Edits to a minibinder against a Methylobacterium Myb-like domain-containing protein

The target is a Myb-like domain-containing protein from Methylobacterium: MTQRGPLYTPEELERAVLMKAKGMRWKEVAEALGRPVESLKMTVSRYRRGFVSTTRLRWREERALIEREVWAGKRPCQIAREQGWNPTNLSDRMIRMGLDLEVRNEIYDHIKRAA

The starting binder is: MENLSKEEKELVKQIIRNRAEDNFVPFSNKMGVKIAKELGLAAAEVYELRQEALPEFMKLVDELLSKA

The predicted pose of the binder on its target:
């Protein structure tokens, strides 16, 4: 099974920036985050130069889309299919957004009753 | 922040702003379901209520950060 390396999350990048701002060396930051040093340096450099705002906006827009679609009654499989997203990653993301299965089922039931 | 350079202070303010904007939730999705049931709101109305508070919250955040 091919496993993708984990993407840098906005929170991880913010933590790296704060560690560096406190005077930590890149090697120490990389060790603390479990990341290769050169990959971390490049990613944080892009973060500082504004690529983070583009990536950050995309992540925020994706969260807004997920919430909108769930509150519109769409199920995770349909959302993942329409967006070309990995269903497991979407499910994990929904849990972190407070849209676990129980909450989603309550939303869907509410929509059905109003219809 | 007492020992931070000017540049470091501005970076920290930007991080605070980004986290506030990205994570602001006026009420949980679970509470949203409860609100919808108790007030007889459609799901779309609950979603819109969750979205309407963000611009006002960010005005306050920006005001507070301008003072720091």
């Amino acid at each position: 099974m091919t496993q993708r390396g984990p993407l840098y999350t906005p929170e991880e990048l913010e933590r790296a920036v704060l560690m560096k701002a406190k005077g930590m060396r890149w090697k120490e930051v990389a060790e603390a985050l479990g990341r290769p040093v050169e990959s971390l340096k490049m990613t944080v450099s892009r973060y500082r130069r504004g690529f983070v705002s583009t990536t950050r906006l995309r992540w925020r827009e994706e969260r807004a889309l997920i919430e909108r679609e769930v509150w519109a009654g769409k199920r995770p499989c349909q959302i993942a299919r329409e967006q070309g997203w990995n269903p497991t990653n979407l499910s994990d993301r929904m849990i972190r957004m407070g849209l676990d299965l129980e909450v989603r089922n309550e939303i869907y039931d509410h929509i059905k009753r109003a219809a | 922040m007492e020992n931070l350079s000017k540049e470091e202070k501005e970076l920290v303010k930007q991080i605070i702003r980004n986290r506030a904007e990205d994570n602001f939730v006026p009420f949980s999705n679970k509470m949203g379901v409860k609100i919808a049931k108790e007030l007889g709101l459609a799901a779309a109305e609950v979603y819109e209520l969750r979205q309407e508070a963000l611009p006002e919250f960010m005005k306050l955040v920006d005001e507070l950060l301008s003072k720091a």

Nothing here is measured: all structures and effects on binding are computed predictions.

Would switching to alanine in place of binder Asp22 and tryptophan in place of Tyr47 improve on the starting design? No, a setback is predicted. Alanine gives up the salt bridge to target Arg56, while tryptophan keeps target Arg68 and Trp71 but loses Glu67. Either edit could be responsible.

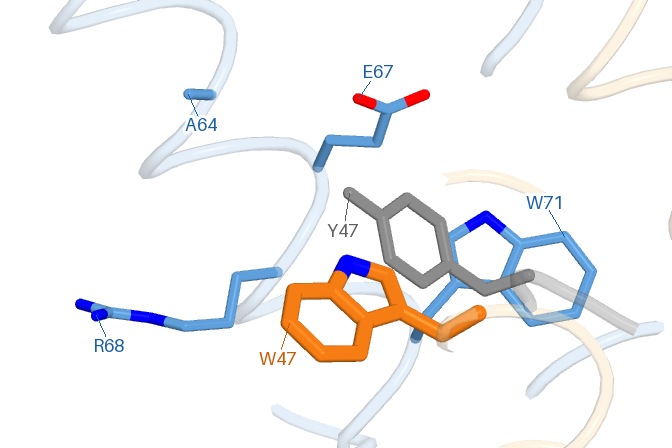
Tryptophan in place of binder Tyr47, with the old side chain gray, the new one orange and target Glu67, Arg68 and Trp71 blue. Only one of the repeated predictions is pictured each time, with dashes for its possible hydrogen bonds; some don't hold up in repeat predictions, and the text doesn't count them.

Is a colleague right that leucine in place of binder Glu8 weakens binding? Yes, predicted binding is far poorer. Glu8 has no steady target partner in the current lead, yet the variant cannot be placed reliably. The contacts do not explain why.

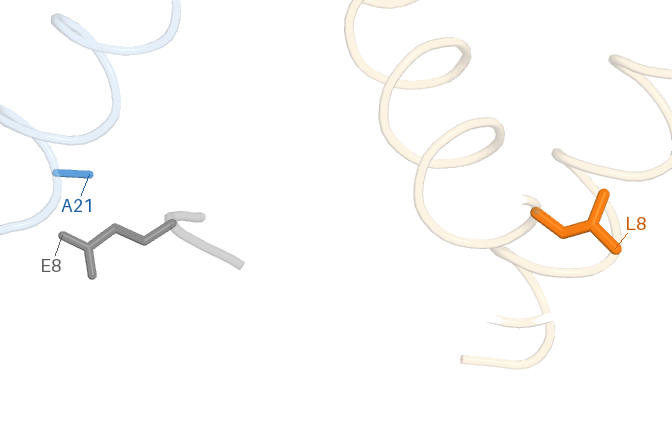
Leucine in place of binder Glu8, overlaid on the earlier pose near target Ala21.

Does glutamine in place of binder Asp22 undermine the current lead? No, it is predicted to keep pace, though it is not adopted. The salt bridge to target Arg56 goes, but binder Asn18 gains a hydrogen bond to target Tyr47, and binder Val25 meets target Arg63 and Met97, which may compensate.

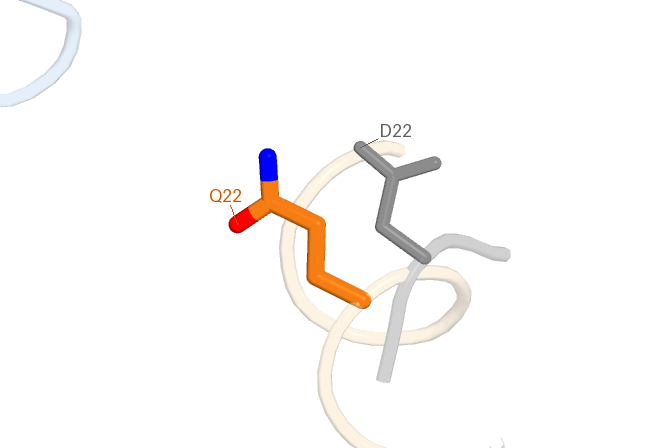
Glutamine in place of binder Asp22, with no target residue close enough to draw.

Do glutamate in place of binder Ile15 and glutamine in place of Lys37 enhance binding? Yes, predicted binding improves, and this variant becomes the current lead. Position 15 loses its hold on target Glu14 and Val17, while glutamine, like lysine, only grazes target Glu106 and His110. Elsewhere, binder Glu21 gains a salt bridge to target Arg63. This variant alone cannot show which edit helps.

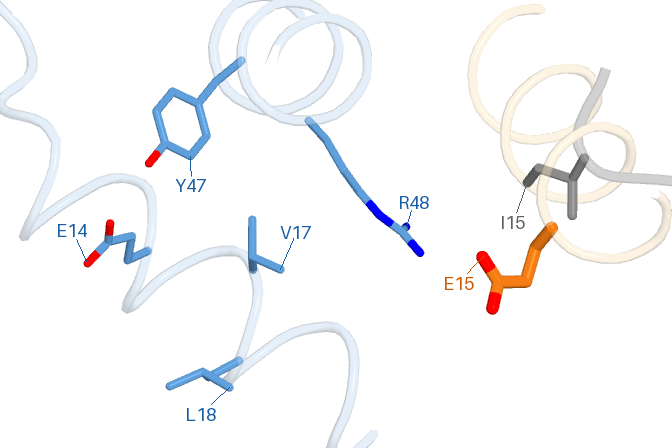
Glutamate in place of binder Ile15, with target Glu14, Val17 and Leu18.

What do glutamates in place of binder Asp22 and Gln51 do to affinity? They lower predicted affinity sharply. In the current lead, Asp22 pairs with target Arg56 and Arg63, but the longer glutamate keeps only Arg56. Position 51 loses a faint contact with target Glu67, possibly through charge repulsion.

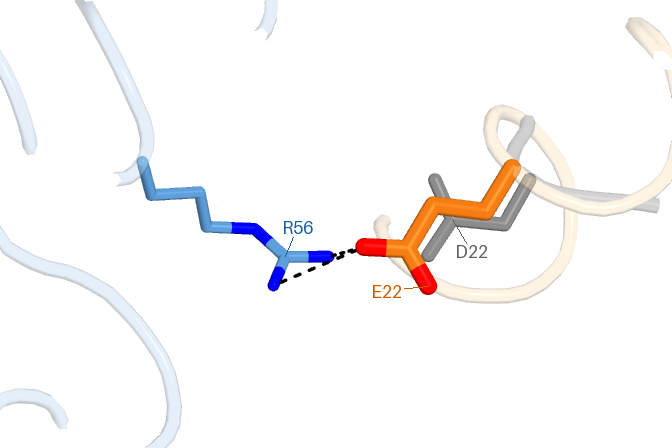
Glutamate in place of binder Asp22, with target Arg56.

Would trading the current lead for glutamate in place of binder Asp22 and methionine in place of Gln51 be an improvement? No, a large setback is predicted, with no dependable binding arrangement. This variant shares Glu22 with the previous one, hinting that aspartate better fits the target's arginines, though neither isolates that edit.

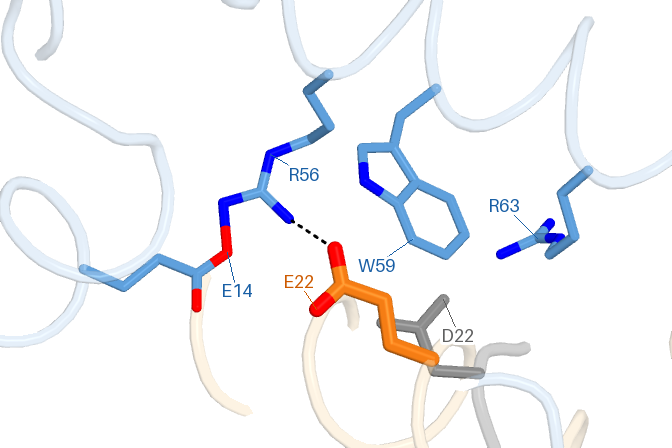
Glutamate in place of binder Asp22, with target Glu14, Arg56, Trp59 and Arg63.

Is it true that glutamates in place of binder Val25 and Pro26 make a poorer binder? Yes, a far poorer one is predicted, and its position is uncertain. Valine rests against target Arg63 and proline against target Met97. Charged side chains may suit these nonpolar contacts badly, even beside an arginine.

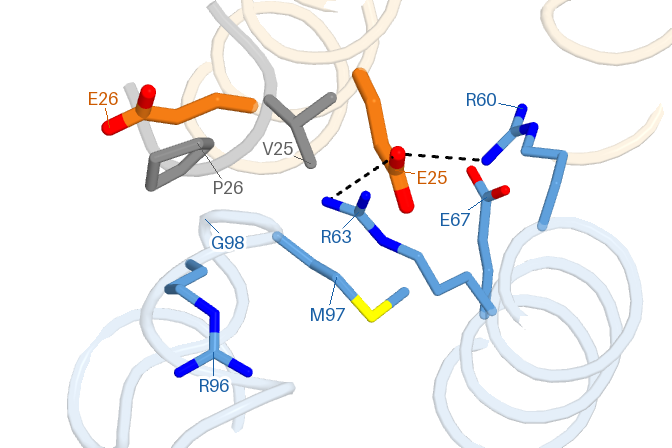
Glutamates in place of binder Val25 and Pro26, with target Arg63, Glu67 and Met97.

Do isoleucine in place of binder Gly32 and asparagine in place of Ala36 undermine the current lead? Yes, severely in the prediction, which finds no convincing complex. Glycine skims target Trp71 and alanine sits against target His110, so larger side chains may lack room beside these rings.

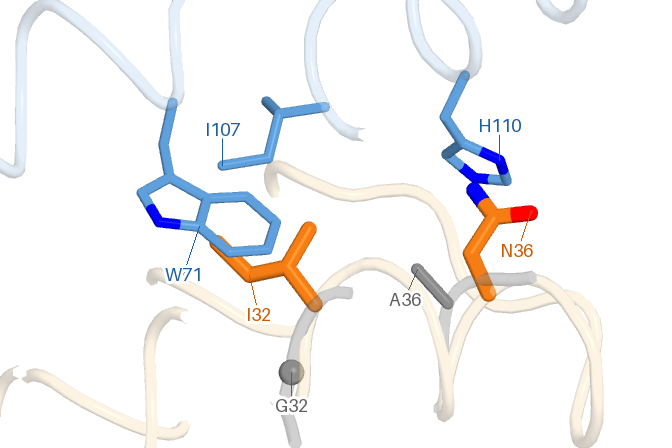
Isoleucine and asparagine in place of binder Gly32 and Ala36, overlaid near target Trp71, Ile107 and His110.

Do tyrosine in place of binder Asp22 and methionine in place of Gly32 enhance binding? No, modelled binding drops steeply, without a trustworthy placement. Tyrosine removes the charge that pairs with target Arg56 and Arg63, and methionine may crowd target Trp71. Their effects cannot be separated.

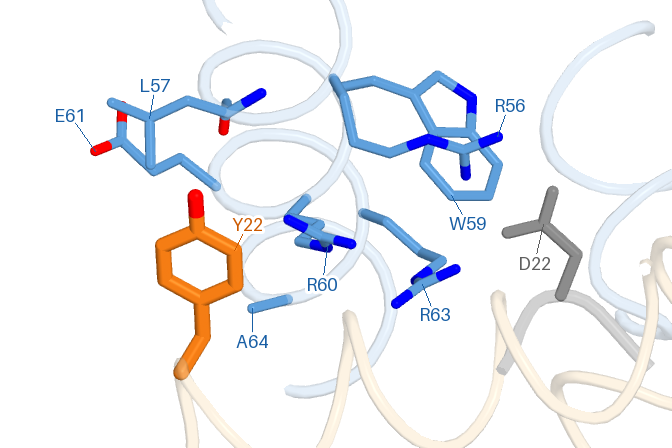
Tyrosine in place of binder Asp22, overlaid near target Arg56, Arg60 and Arg63.

What happens to affinity with glutamate in place of binder Arg17 and aspartate in place of Glu21? Predicted affinity falls greatly, and the docking is unresolved. Removing a positive charge near target Arg60 looks helpful. However, Glu21 forms salt bridges with target Arg60 and Arg63, which the shorter aspartate may struggle to reach.

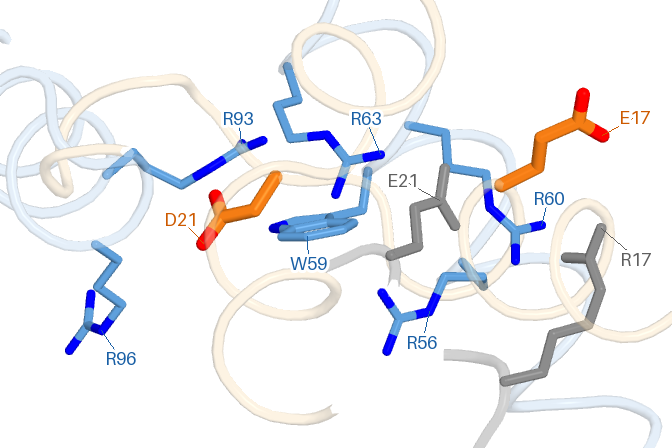
Glutamate and aspartate in place of binder Arg17 and Glu21, overlaid near target Arg56, Arg60 and Arg63.

Would adopting tryptophan in place of binder Glu7 improve on the current lead? No, it is a large predicted setback. Glutamate has no steady partner, whereas tryptophan lies against target Tyr8, Pro10 and Leu13. The binder shifts, its Glu21 losing the salt bridge to target Arg63 and its Val33 leaving target Trp71. The new patch may come at the expense of more useful contacts.

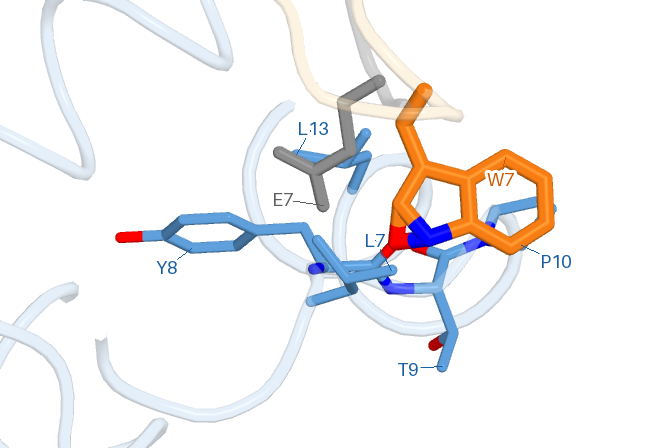
Tryptophan in place of binder Glu7, with target Tyr8, Pro10 and Leu13.

Is a colleague right that valine in place of binder Gln37 and asparagine in place of Arg50 weaken binding? Yes, predicted binding is much weaker, with no settled orientation. Arg50 pairs with target Glu67 and leans on Trp71, and a short, neutral asparagine cannot supply that salt bridge. Valine, which is less suited to helices, may also contribute.

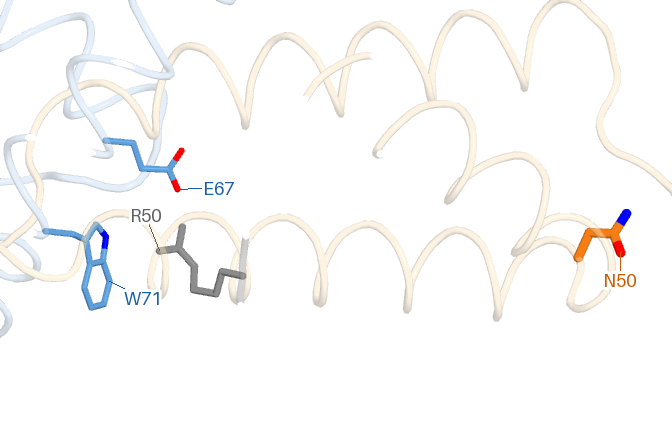
Asparagine in place of binder Arg50, overlaid near target Glu67 and Trp71.

Do phenylalanine in place of binder Pro26 and lysine in place of Tyr47 undermine the current lead? Yes, the computed loss is large and the fit uncertain. Lysine replaces a ring lying against target Glu67, Arg68 and Trp71 with a charge that the arginine may repel. Phenylalanine could also be too bulky beside target Met97.

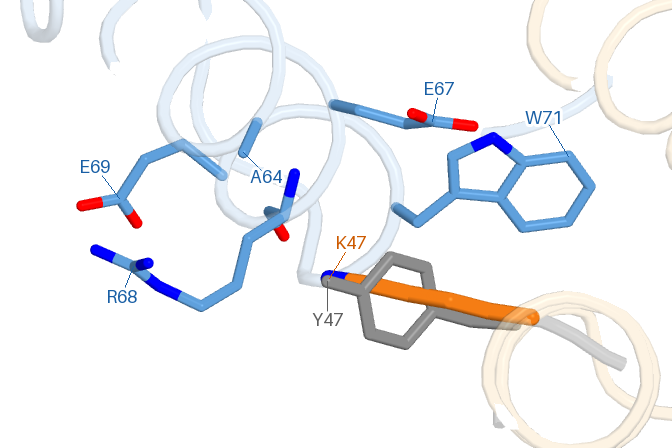
Lysine in place of binder Tyr47, overlaid near target Glu67, Arg68 and Trp71.

Does tryptophan in place of binder Tyr47, on its own, enhance binding? No, it reduces predicted binding. Both rings contact target Glu67, Arg68 and Trp71, but binder Arg50 now loses touch with target Trp71. The larger ring may disturb its neighbors, consistent with the earlier variant that carries it.

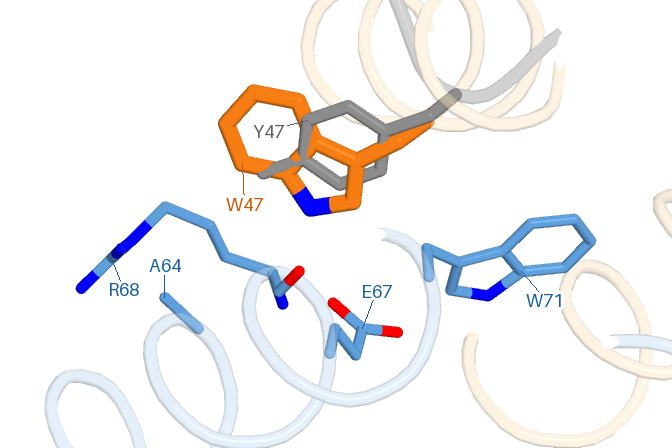
Tryptophan in place of binder Tyr47, with target Ala64, Glu67, Arg68 and Trp71.

What do valine in place of binder Glu8 and arginine in place of Ala43 do to affinity? They greatly lower expected affinity, leaving no reliable structure for the complex. Alanine nestles against target Trp71 and Ile111, where arginine may not fit. Valine is also suspect, since leucine at position 8 is harmful alone.

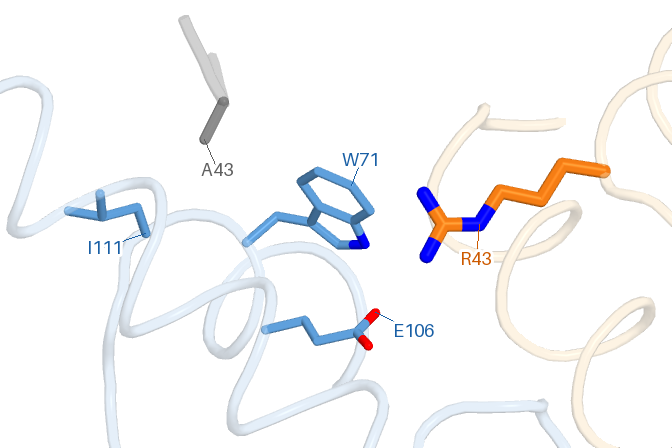
Arginine in place of binder Ala43, overlaid near target Trp71, Glu106 and Ile111.

Would swapping the current lead for isoleucine in place of binder Glu15 be an improvement? Yes, an improvement is predicted, and the edit is kept. Glutamate has no steady partner, whereas isoleucine meets target Glu14, Val17 and Leu18. Binder Arg19 also regains its salt bridge to target Glu14. A hydrophobic side chain probably suits this patch better than a second acid.

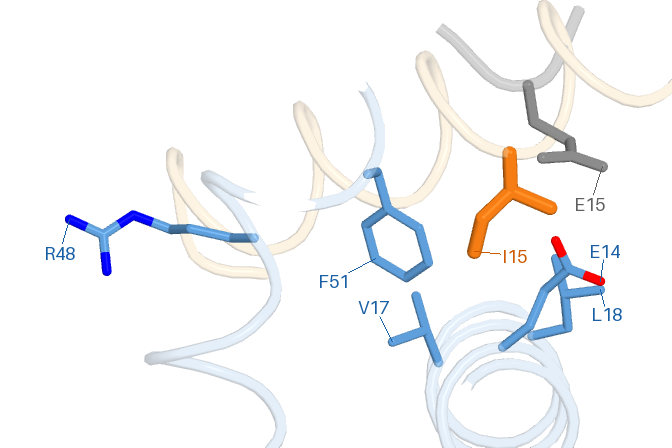
Isoleucine in place of binder Glu15, with target Glu14, Val17 and Leu18.

This variant is the best design overall: MENLSKEEKELVKQIIRNRAEDNFVPFSNKMGVKIAQELGLAAAEVYELRQEALPEFMKLVDELLSKA

With Ile15 restored, its only difference from the start is glutamine in place of Lys37. That edit therefore accounts for a large predicted gain, although its slight contacts with target Glu106 and His110 do not explain why. Confidence in the modelled interface is moderate.

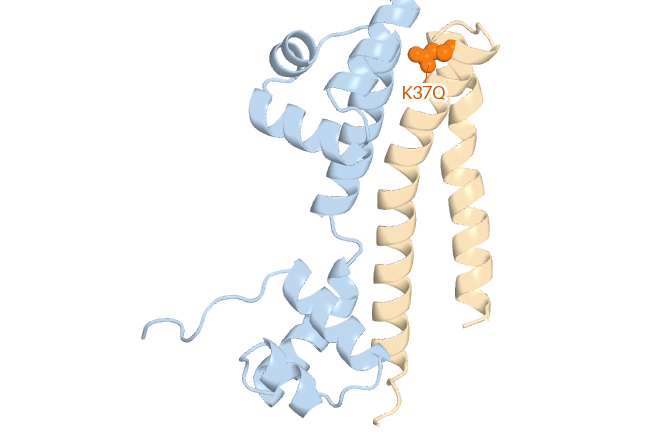
The final complex, with the target pale blue, the binder pale orange and glutamine in place of Lys37 as orange spheres.

The predictions favor a binder whose first helix offers hydrophobic Ile15 to target Val17 and Leu18, Arg19 to target Glu14, and acidic Glu21 and Asp22 to the target's cluster of Arg56, Arg60 and Arg63. Glutamine at 22 is tolerated in the starting design. They also favor glutamine over lysine at 37, and keeping binder Glu8, which hydrogen bonds to target Trp26 in the final complex. Around target Trp71 and Glu67, the binder's Asn29 supplies a hydrogen bond, Tyr47 an aromatic face and Arg50 a salt bridge.

On the binder, the predictions argue against tryptophan at 7 or 47, leucine at 8 and glutamate at 15. More tentatively, because the evidence comes from paired edits, they favor keeping Val25 and Pro26 nonpolar and Gly32, Ala36 and Ala43 small.